# Nanobody variants against a Streptomycetaceae immunity protein 35 domain

The nanobody covered one face of a helix and the neighboring strand of its target, an immunity protein 35 domain-containing protein from Streptomycetaceae. All structures were computer models, and the effects on binding were predicted from them, not measured.

Target sequence: MLTEEDARRLVLAEIDAVRDRVEYDLEIQQVEALPFGWIFYWGAVRDGRRGQRPPLGGNGPFLVDRENERLIGLPTCAPVARQIADYERRLRREAHARNLAAKQAAQQCGTAPPPSATEST

Starting nanobody: EVQLVESGGGVVQPGGSLRLSCAASGFTISDYTMYWYRQAAGIERELIASINSGGRTNYVDSVKGRFTISRDNSENTMYLQMNSLRAEDTGLYYCAALERGAVEGKLYWGQGTLVTVSS

Predicted structure:
């Protein structure tokens, strides 16, 4: 199970690959907590002399799942809120699959599984 | 299937050196970002070093200059060279791998190898 500091360090390691292609520093700019983990927004360090940011494209935020220990680069072509909702739907599907597997394992200790388990399409 | 197996842990005197290995199977380590973590008793795991797919390394301040992460792609193995060891370096050392994809990487863990620094 990841801590926020673990997640931050994983994200920093991933954005370090961009450093080979640019001549300016990169930083995590914002972290938002979620029930299942965090969203990390990142980009170039602001140029203080002009108050402008260097151009940086393709820097979609990172979604980090605390328990499943996943790091997901979110594309910039879709709203972050929708992508979070899609991921939460995935988590519910995975939880349902685990519950079904546990029910089937418990039935294997007794008798044949019930016939209705496969009709939920 | 993805597997990571650490080895090379042991007991060493303060100021000594140790080299840890992380043998990978089920994937090619050059396609992944690889990590070393450590866990002292009663403390959460901490990331101490990383090497990305392009070979760029990163270290936490407490190990900079003493530890060196490296890899041998022909052996599909990552290493951690630990020099100038201190008592606070004692702990369970884990390797980890993050699959690089356009969308999602999952973090895979080894079982850990114990390093004890004592006189």
């Amino acid at each position: 199970m990841l801590t926020e500091e673990d997640a931050r360090r994983l994200v920093l390691a991933e954005i370090d690959a961009v450093r080979d292609r640019v001549e300016y520093d990169l930083e995590i700019q914002q972290v938002e907590a979620l029930p299942f983990g965090w969203i990390f927004y990142w980009g170039a360090v602001r140029d203080g002399r002009r108050g402008q940011r260097p151009p940086l494209g393709g820097n979609g935020p990172f979604l980090v799942d605390r328990e499943n220990e996943r790091l997901i680069g979110l594309p910039t072509c879709a709203p972050v809120a929708r992508q979070i909702a899609d991921y939460e739907r995935r988590l519910r599907r995975e939880a349902h699959a685990r519950n079904l597997a546990a029910k089937q394992a418990a039935q294997q200790c007794g008798t044949a599984p019930p016939p209705s388990a496969t009709e939920s399409t | 299937e993805v597997q990571l197996v650490e080895s090379g842990g042991g007991v060493v005197q303060p100021g000594g050196s140790l080299r840890l290995s992380c043998a990978a199977s089920g994937f090619t380590i050059s396609d992944y970002t690889m990590y070393w973590y450590r866990q002292a008793a009663g403390i959460e795991r901490e990331l101490i070093a990383s090497i990305n797919s392009g070979g760029r390394t990163n270290y936490v301040d407490s190990v900079k200059g003493r530890f060196t992460i490296s890899r041998d792609n022909s052996e599909n193995t990552m290493y951690l060279q630990m020099n100038s060891l201190r008592a606070e370096d004692t702990g369970l050392y884990y390797c980890a791998a993050l699959e690089r994809g356009a969308v999602e990487g999952k973090l895979y863990w080894g079982q850990g190898t114990l390093v004890t620094v004592s006189s």

Numbering is sequential along each chain and follows no antibody scheme. In the starting model, binder T33, Y35, L47, R56 and V60 lay along the target helix from R9 to D20. CDR3 ran beside the strand, where binder V103, G105 and L107 made backbone hydrogen bonds with target G73, L71 and E69. Each design was built on, and compared with, the best sequence so far, called the baseline.

Design 1. R56F/R100L/E104S was disfavored by the calculation. In the baseline, binder R56 formed salt bridges with target D16 and D20, binder E104 did so with target R70 and R90, and binder R100 only grazed the helix. The uncharged replacements could not keep those bridges, a plausible cost, but the variant was not placed reliably and no single replacement could be blamed.

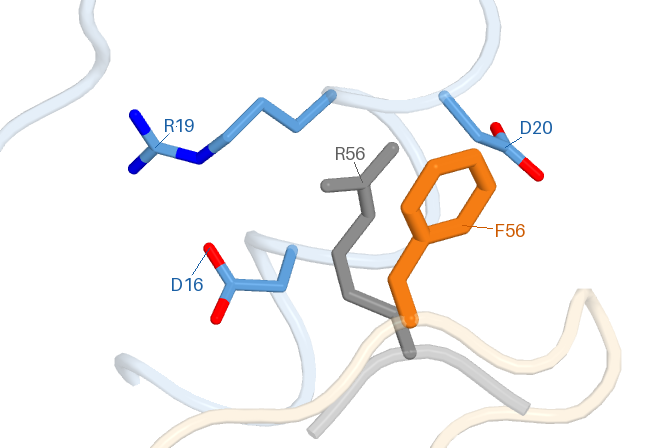
R56F near target D16, R19 and D20, with the old side chain in gray, the new one in orange and target residues in blue. In every panel, a dashed line is a polar contact in that particular model; some don't hold up in repeat predictions, and the text doesn't count them.

Design 2. K106R left computed binding about the same and was not kept. The CDR3 lysine had rested against target R70, whereas the arginine only brushed target E69. Both are long and positive, and neither formed a salt bridge, which may be why the exchange mattered little.

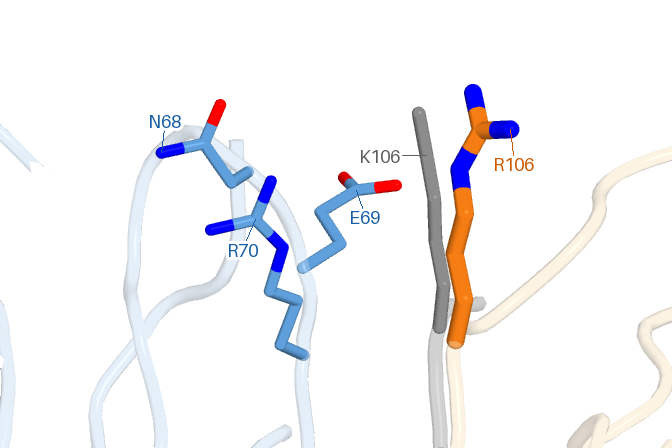
K106R beside target N68, E69 and R70.

Design 3. E104R was predicted to weaken binding. The CDR3 glutamate had paired with target R70 and R90 while lying against I72. No dependable arrangement emerged for the variant, but reversing the charge next to these arginines probably turned attraction into repulsion.

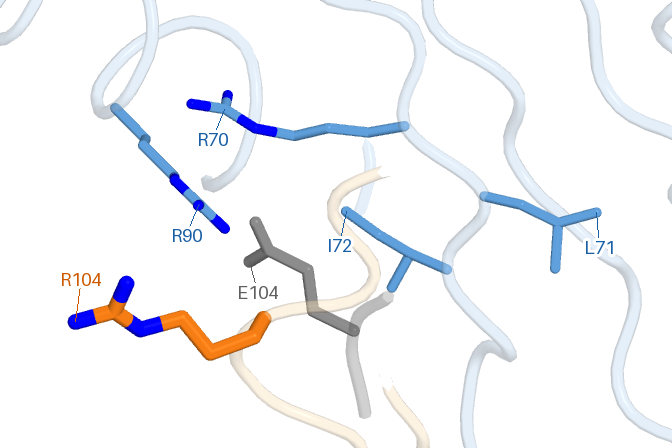
E104R with target R70, L71, I72 and R90.

Design 4. With T33K/Y35K/E104D, computed binding went down. In CDR1, T33 had hydrogen-bonded to target E14, and Y35 had covered target L10 and A13. Lysine is a poor match for that nonpolar patch, and aspartate at binder 104 keeps the charge with less reach. Either might have contributed, although the modelled complex was too uncertain to tell.

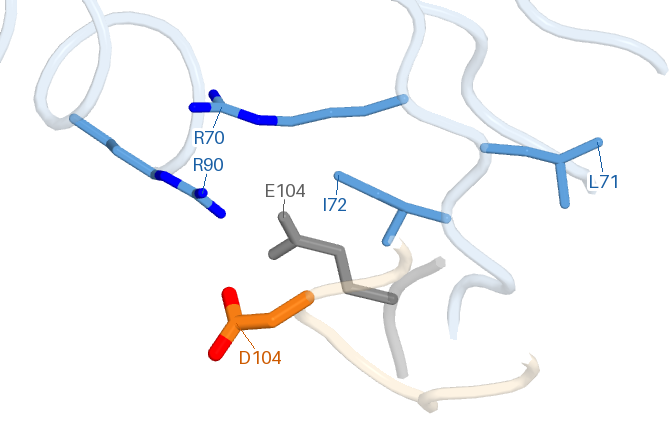
E104D laid onto the baseline pose, near target R70, I72 and R90.

Design 5. T33N/G105S was favored by the calculation and became the baseline. Binder N33 gave up the threonine's hydrogen bond to target E14, keeping only light contact with A13 and E14, while binder S105 retained the backbone bond to target L71. Elsewhere in CDR3, R100 settled against target A17, the G101 backbone bonded to target E14, and K106 bonded to the backbone of target N68. Serine is less flexible than glycine and may have steadied the loop, but neither replacement was tested alone.

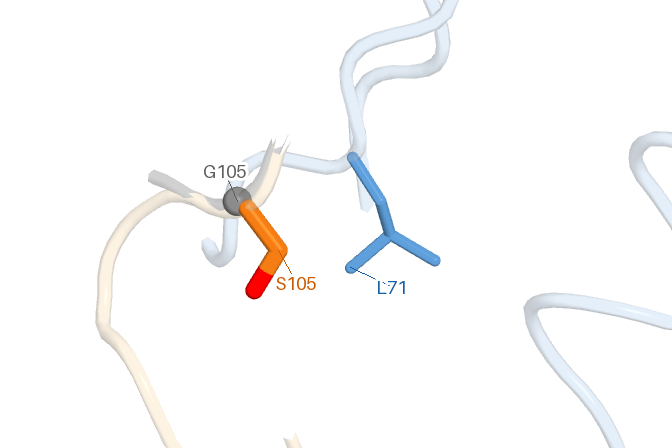
G105S next to target L71.

Design 6. V103S/E104P/K106R was predicted to weaken binding greatly. All three CDR3 positions had engaged the strand region: V103 at target G73, E104 at target R70, I72 and R90, and K106 at target N68. The variant could not be positioned with confidence. Proline removes both the negative charge and a backbone NH, so it may have disrupted the salt bridges and strand pairing together.

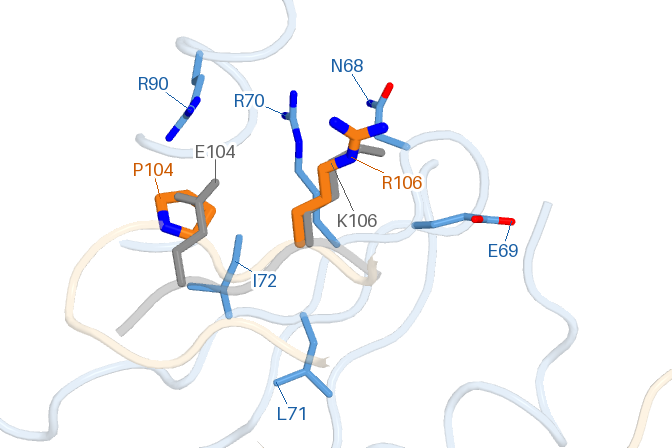
E104P and K106R along target N68 to I72, with R90.

Design 7. Computed binding went up with R100A, which was carried forward. The CDR3 arginine had leaned on target A17, but close to the like charge of target R21. Alanine made only faint contact with target E14. Binder N33 also closed against target A13, while the salt bridge from binder R45 to target E69 was lost. Relief of charge repulsion is a reasonable explanation for the net gain.

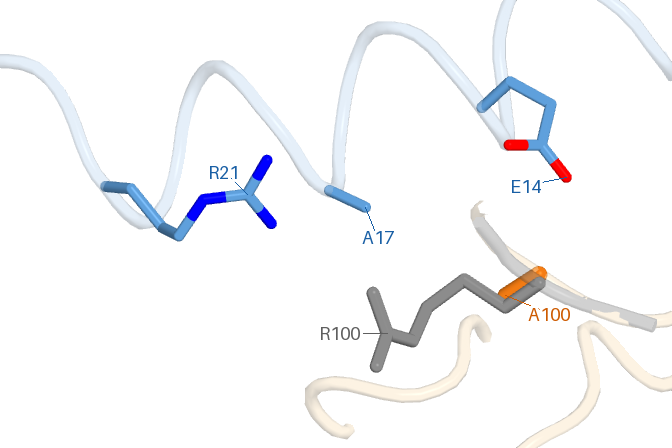
R100A near target E14, A17 and R21.

Design 8. K106R, on the updated baseline, made no appreciable difference to predicted binding and was not adopted. The lysine's hydrogen bond to the backbone of target N68 gave way to arginine packing against target R70, apparently an even trade.

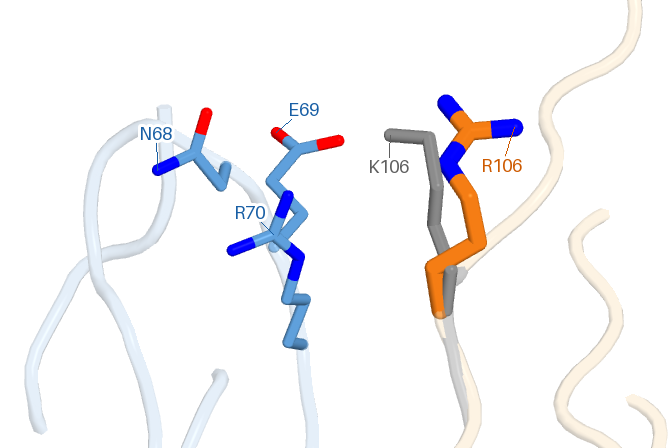
K106R with target N68, E69 and R70.

Design 9. The calculation strongly disfavored R56F/E104P. In CDR2, R56 had lain against target D16 and bridged to D20, despite the nearby positive R19. Binder E104 had bridged to target R70 and R90. The variant had no trustworthy pose, but losing charge pairs at both the helix and the strand, with proline's backbone constraint added, could account for the drop.

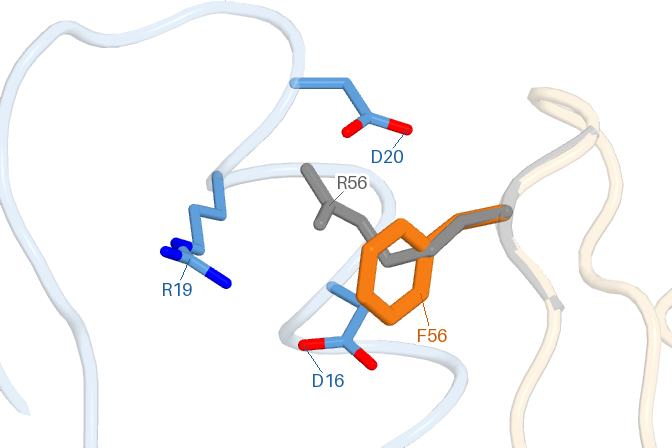
R56F laid onto the baseline pose, near target D16, R19 and D20.

Design 10. N52R was roughly neutral in the calculation, so the baseline stood. The CDR2 asparagine had skimmed target A13, D16, A17 and D20. Arginine packed against D16 without forming a salt bridge, suggesting that a positive charge merely near this acidic patch added little.

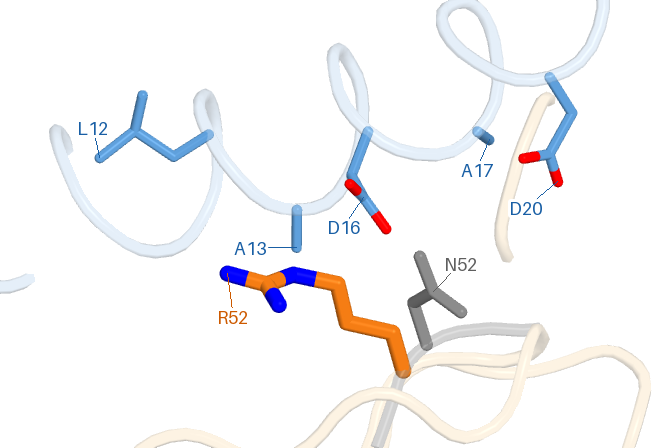
N52R facing target A13, D16, A17 and D20.

Design 11. Computed binding fell sharply with N33E/N52F/R56K. In the baseline, binder N33 contacted target A13 and hydrogen-bonded to E14, so glutamate there would probably face a like charge. Phenylalanine also added bulk at the lightly engaged binder position 52, and lysine at 56 may have reached target D20 less well. Without a reliable model of the complex, these possibilities stayed unresolved.

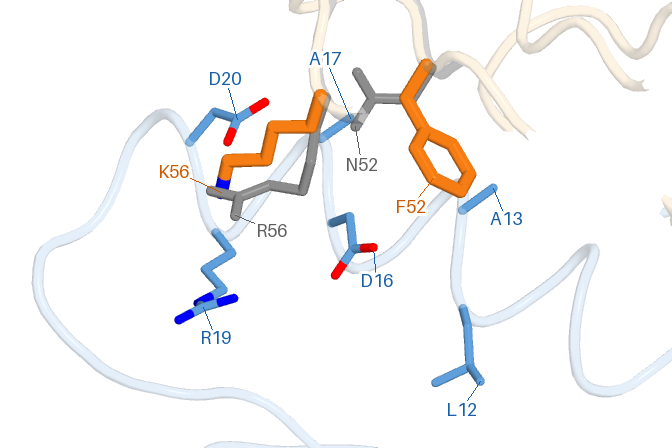
R56K and N52F laid onto the baseline pose, near target A13, D16, A17, R19 and D20.

Design 12. N33K was strongly disfavored by the calculation. Lysine packed against target E14 and formed a salt bridge with it, but the asparagine's contact with target A13 disappeared. Binder G101 also lost its backbone bond to E14, and binder L98 came away from target L10. The longer side chain seems to have gained its charge pair at the expense of the neighboring CDR3 fit.

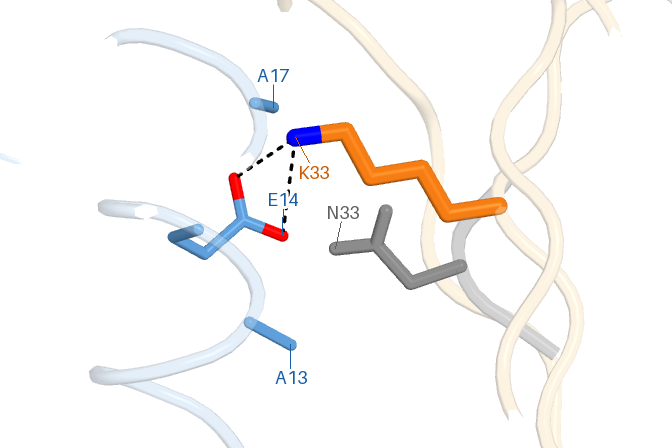
N33K beside target A13, E14 and A17.

Design 13. Y35V/G54A/K106R was predicted to strengthen binding, and all three replacements entered the baseline. Binder V35 kept only a slight touch on target L10, where tyrosine had covered L10 and A13. However, framework Y37 gained packing and a hydrogen bond with target D6, and framework L47 reached target L10. In CDR2, A54 sat against target A17, whereas glycine had scarcely met D20. Binder R106 again exchanged the bond to target N68 for contact with R70. Since K106R alone had been neutral, the gain probably involved the other replacements, perhaps through a closer approach of the framework or the added methyl group at 54.

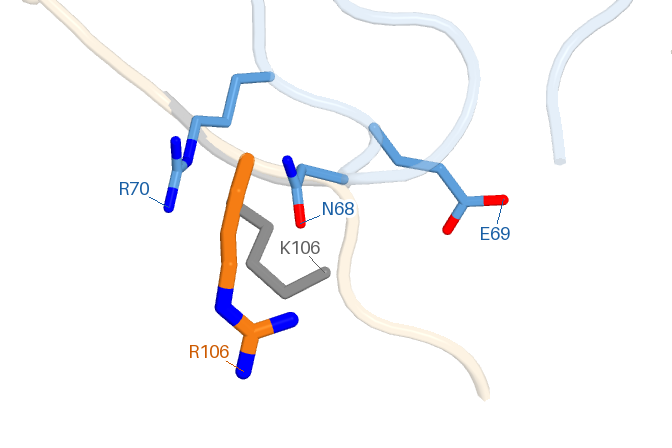
K106R near target N68, E69 and R70.

Design 14. N33S/V103G/S105T sent computed binding far down. Binder N33 had engaged target A13 and E14, while V103 and S105 had paired through their backbones with target G73 and L71. Such bonds could in principle survive these replacements, and the variant's placement was uncertain, so the contacts did not explain the loss. Glycine may have loosened CDR3, or serine at 33 may have fallen short of E14.

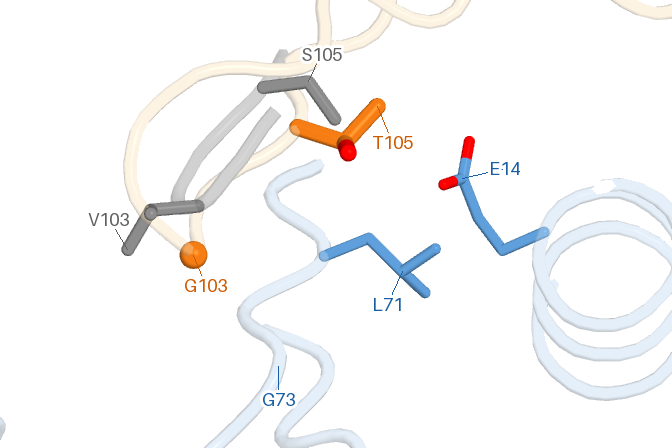
S105T and V103G with target E14, L71 and G73.

Design 15. R56F/A100L/E104S was predicted to weaken binding substantially. It removed the binder charges that had paired with target D20, R70 and R90, and put a larger residue where A100 had only just reached target E14. As in design 1, no convincing pose was found, and the missing salt bridges were a likely but unisolated cause.

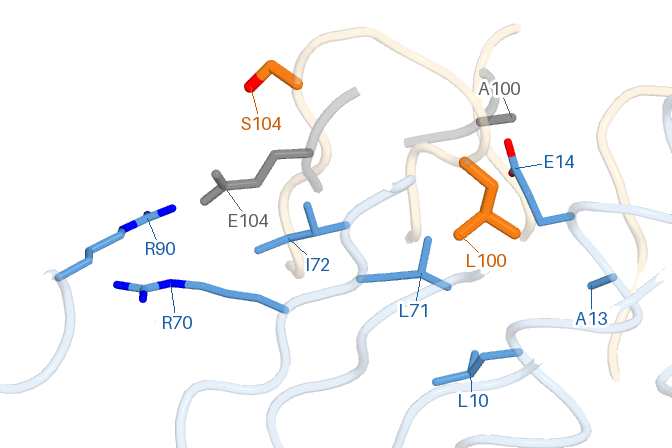
E104S and A100L laid onto the baseline pose, near target E14, R70, I72 and R90.

Design 16. R106P was heavily disfavored by the calculation. Arginine had rested on target R70, and the proline variant yielded no credible complex. Lysine and arginine had been interchangeable here, which suggests a backbone problem: proline may have distorted the stretch between binder S105 and L107, both bonded to the target strand.

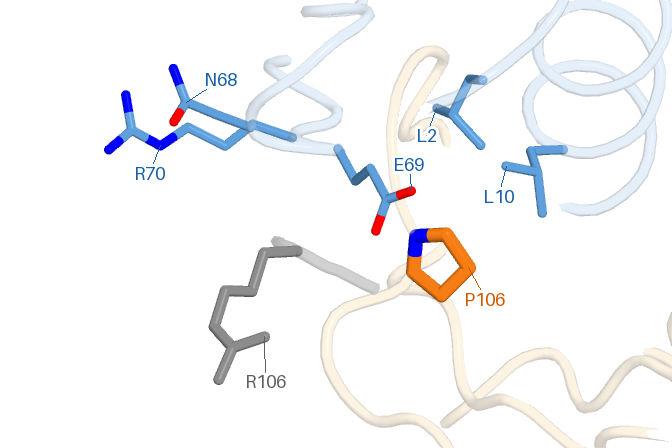
R106P laid onto the baseline pose, near target N68, E69 and R70.

The best sequence overall was design 13, which carried T33N/Y35V/G54A/R100A/G105S/K106R relative to the start. Its computed binding was far better than the starting nanobody's, and its interface was modelled with confidence.

Final nanobody: EVQLVESGGGVVQPGGSLRLSCAASGFTISDYNMVWYRQAAGIERELIASINSAGRTNYVDSVKGRFTISRDNSENTMYLQMNSLRAEDTGLYYCAALEAGAVESRLYWGQGTLVTVSS

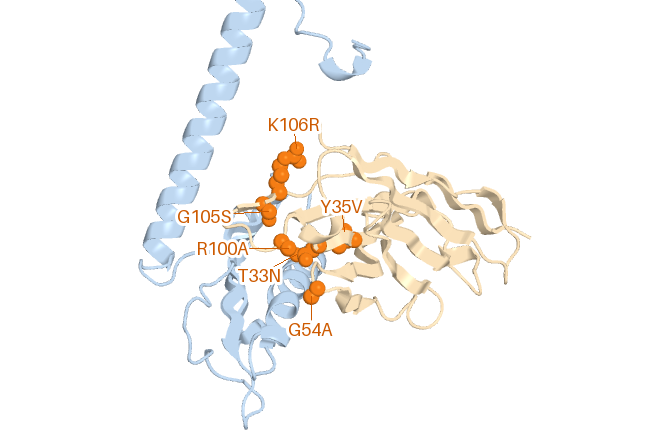
The whole final complex, with the target in pale blue, the binder in pale orange and side chains that differ from the start as orange spheres.

Along the target strand, the predictions favored an extended CDR3, with binder V103, S105 and L107 pairing through their backbones with target G73, L71 and E69, and W109 also bonding to E69. The clearest side-chain preference there was glutamate at binder 104, facing target R70 and R90. Either lysine or arginine served at 106.

Along the target helix, the predictions favored compact binder residues: asparagine at 33 against target A13 and E14, alanine at 100 and, as part of a combined change, valine at 35 and alanine at 54. Binder leucines 47, 98 and 107 covered target L10, and Y37 bonded to target D6. Binder R56 supplied a positive partner for target D20, although it was never replaced alone. The choices to avoid were arginine at binder 100 or 104, close to the target's own arginines, lysine at 33, and proline within the paired stretch of CDR3.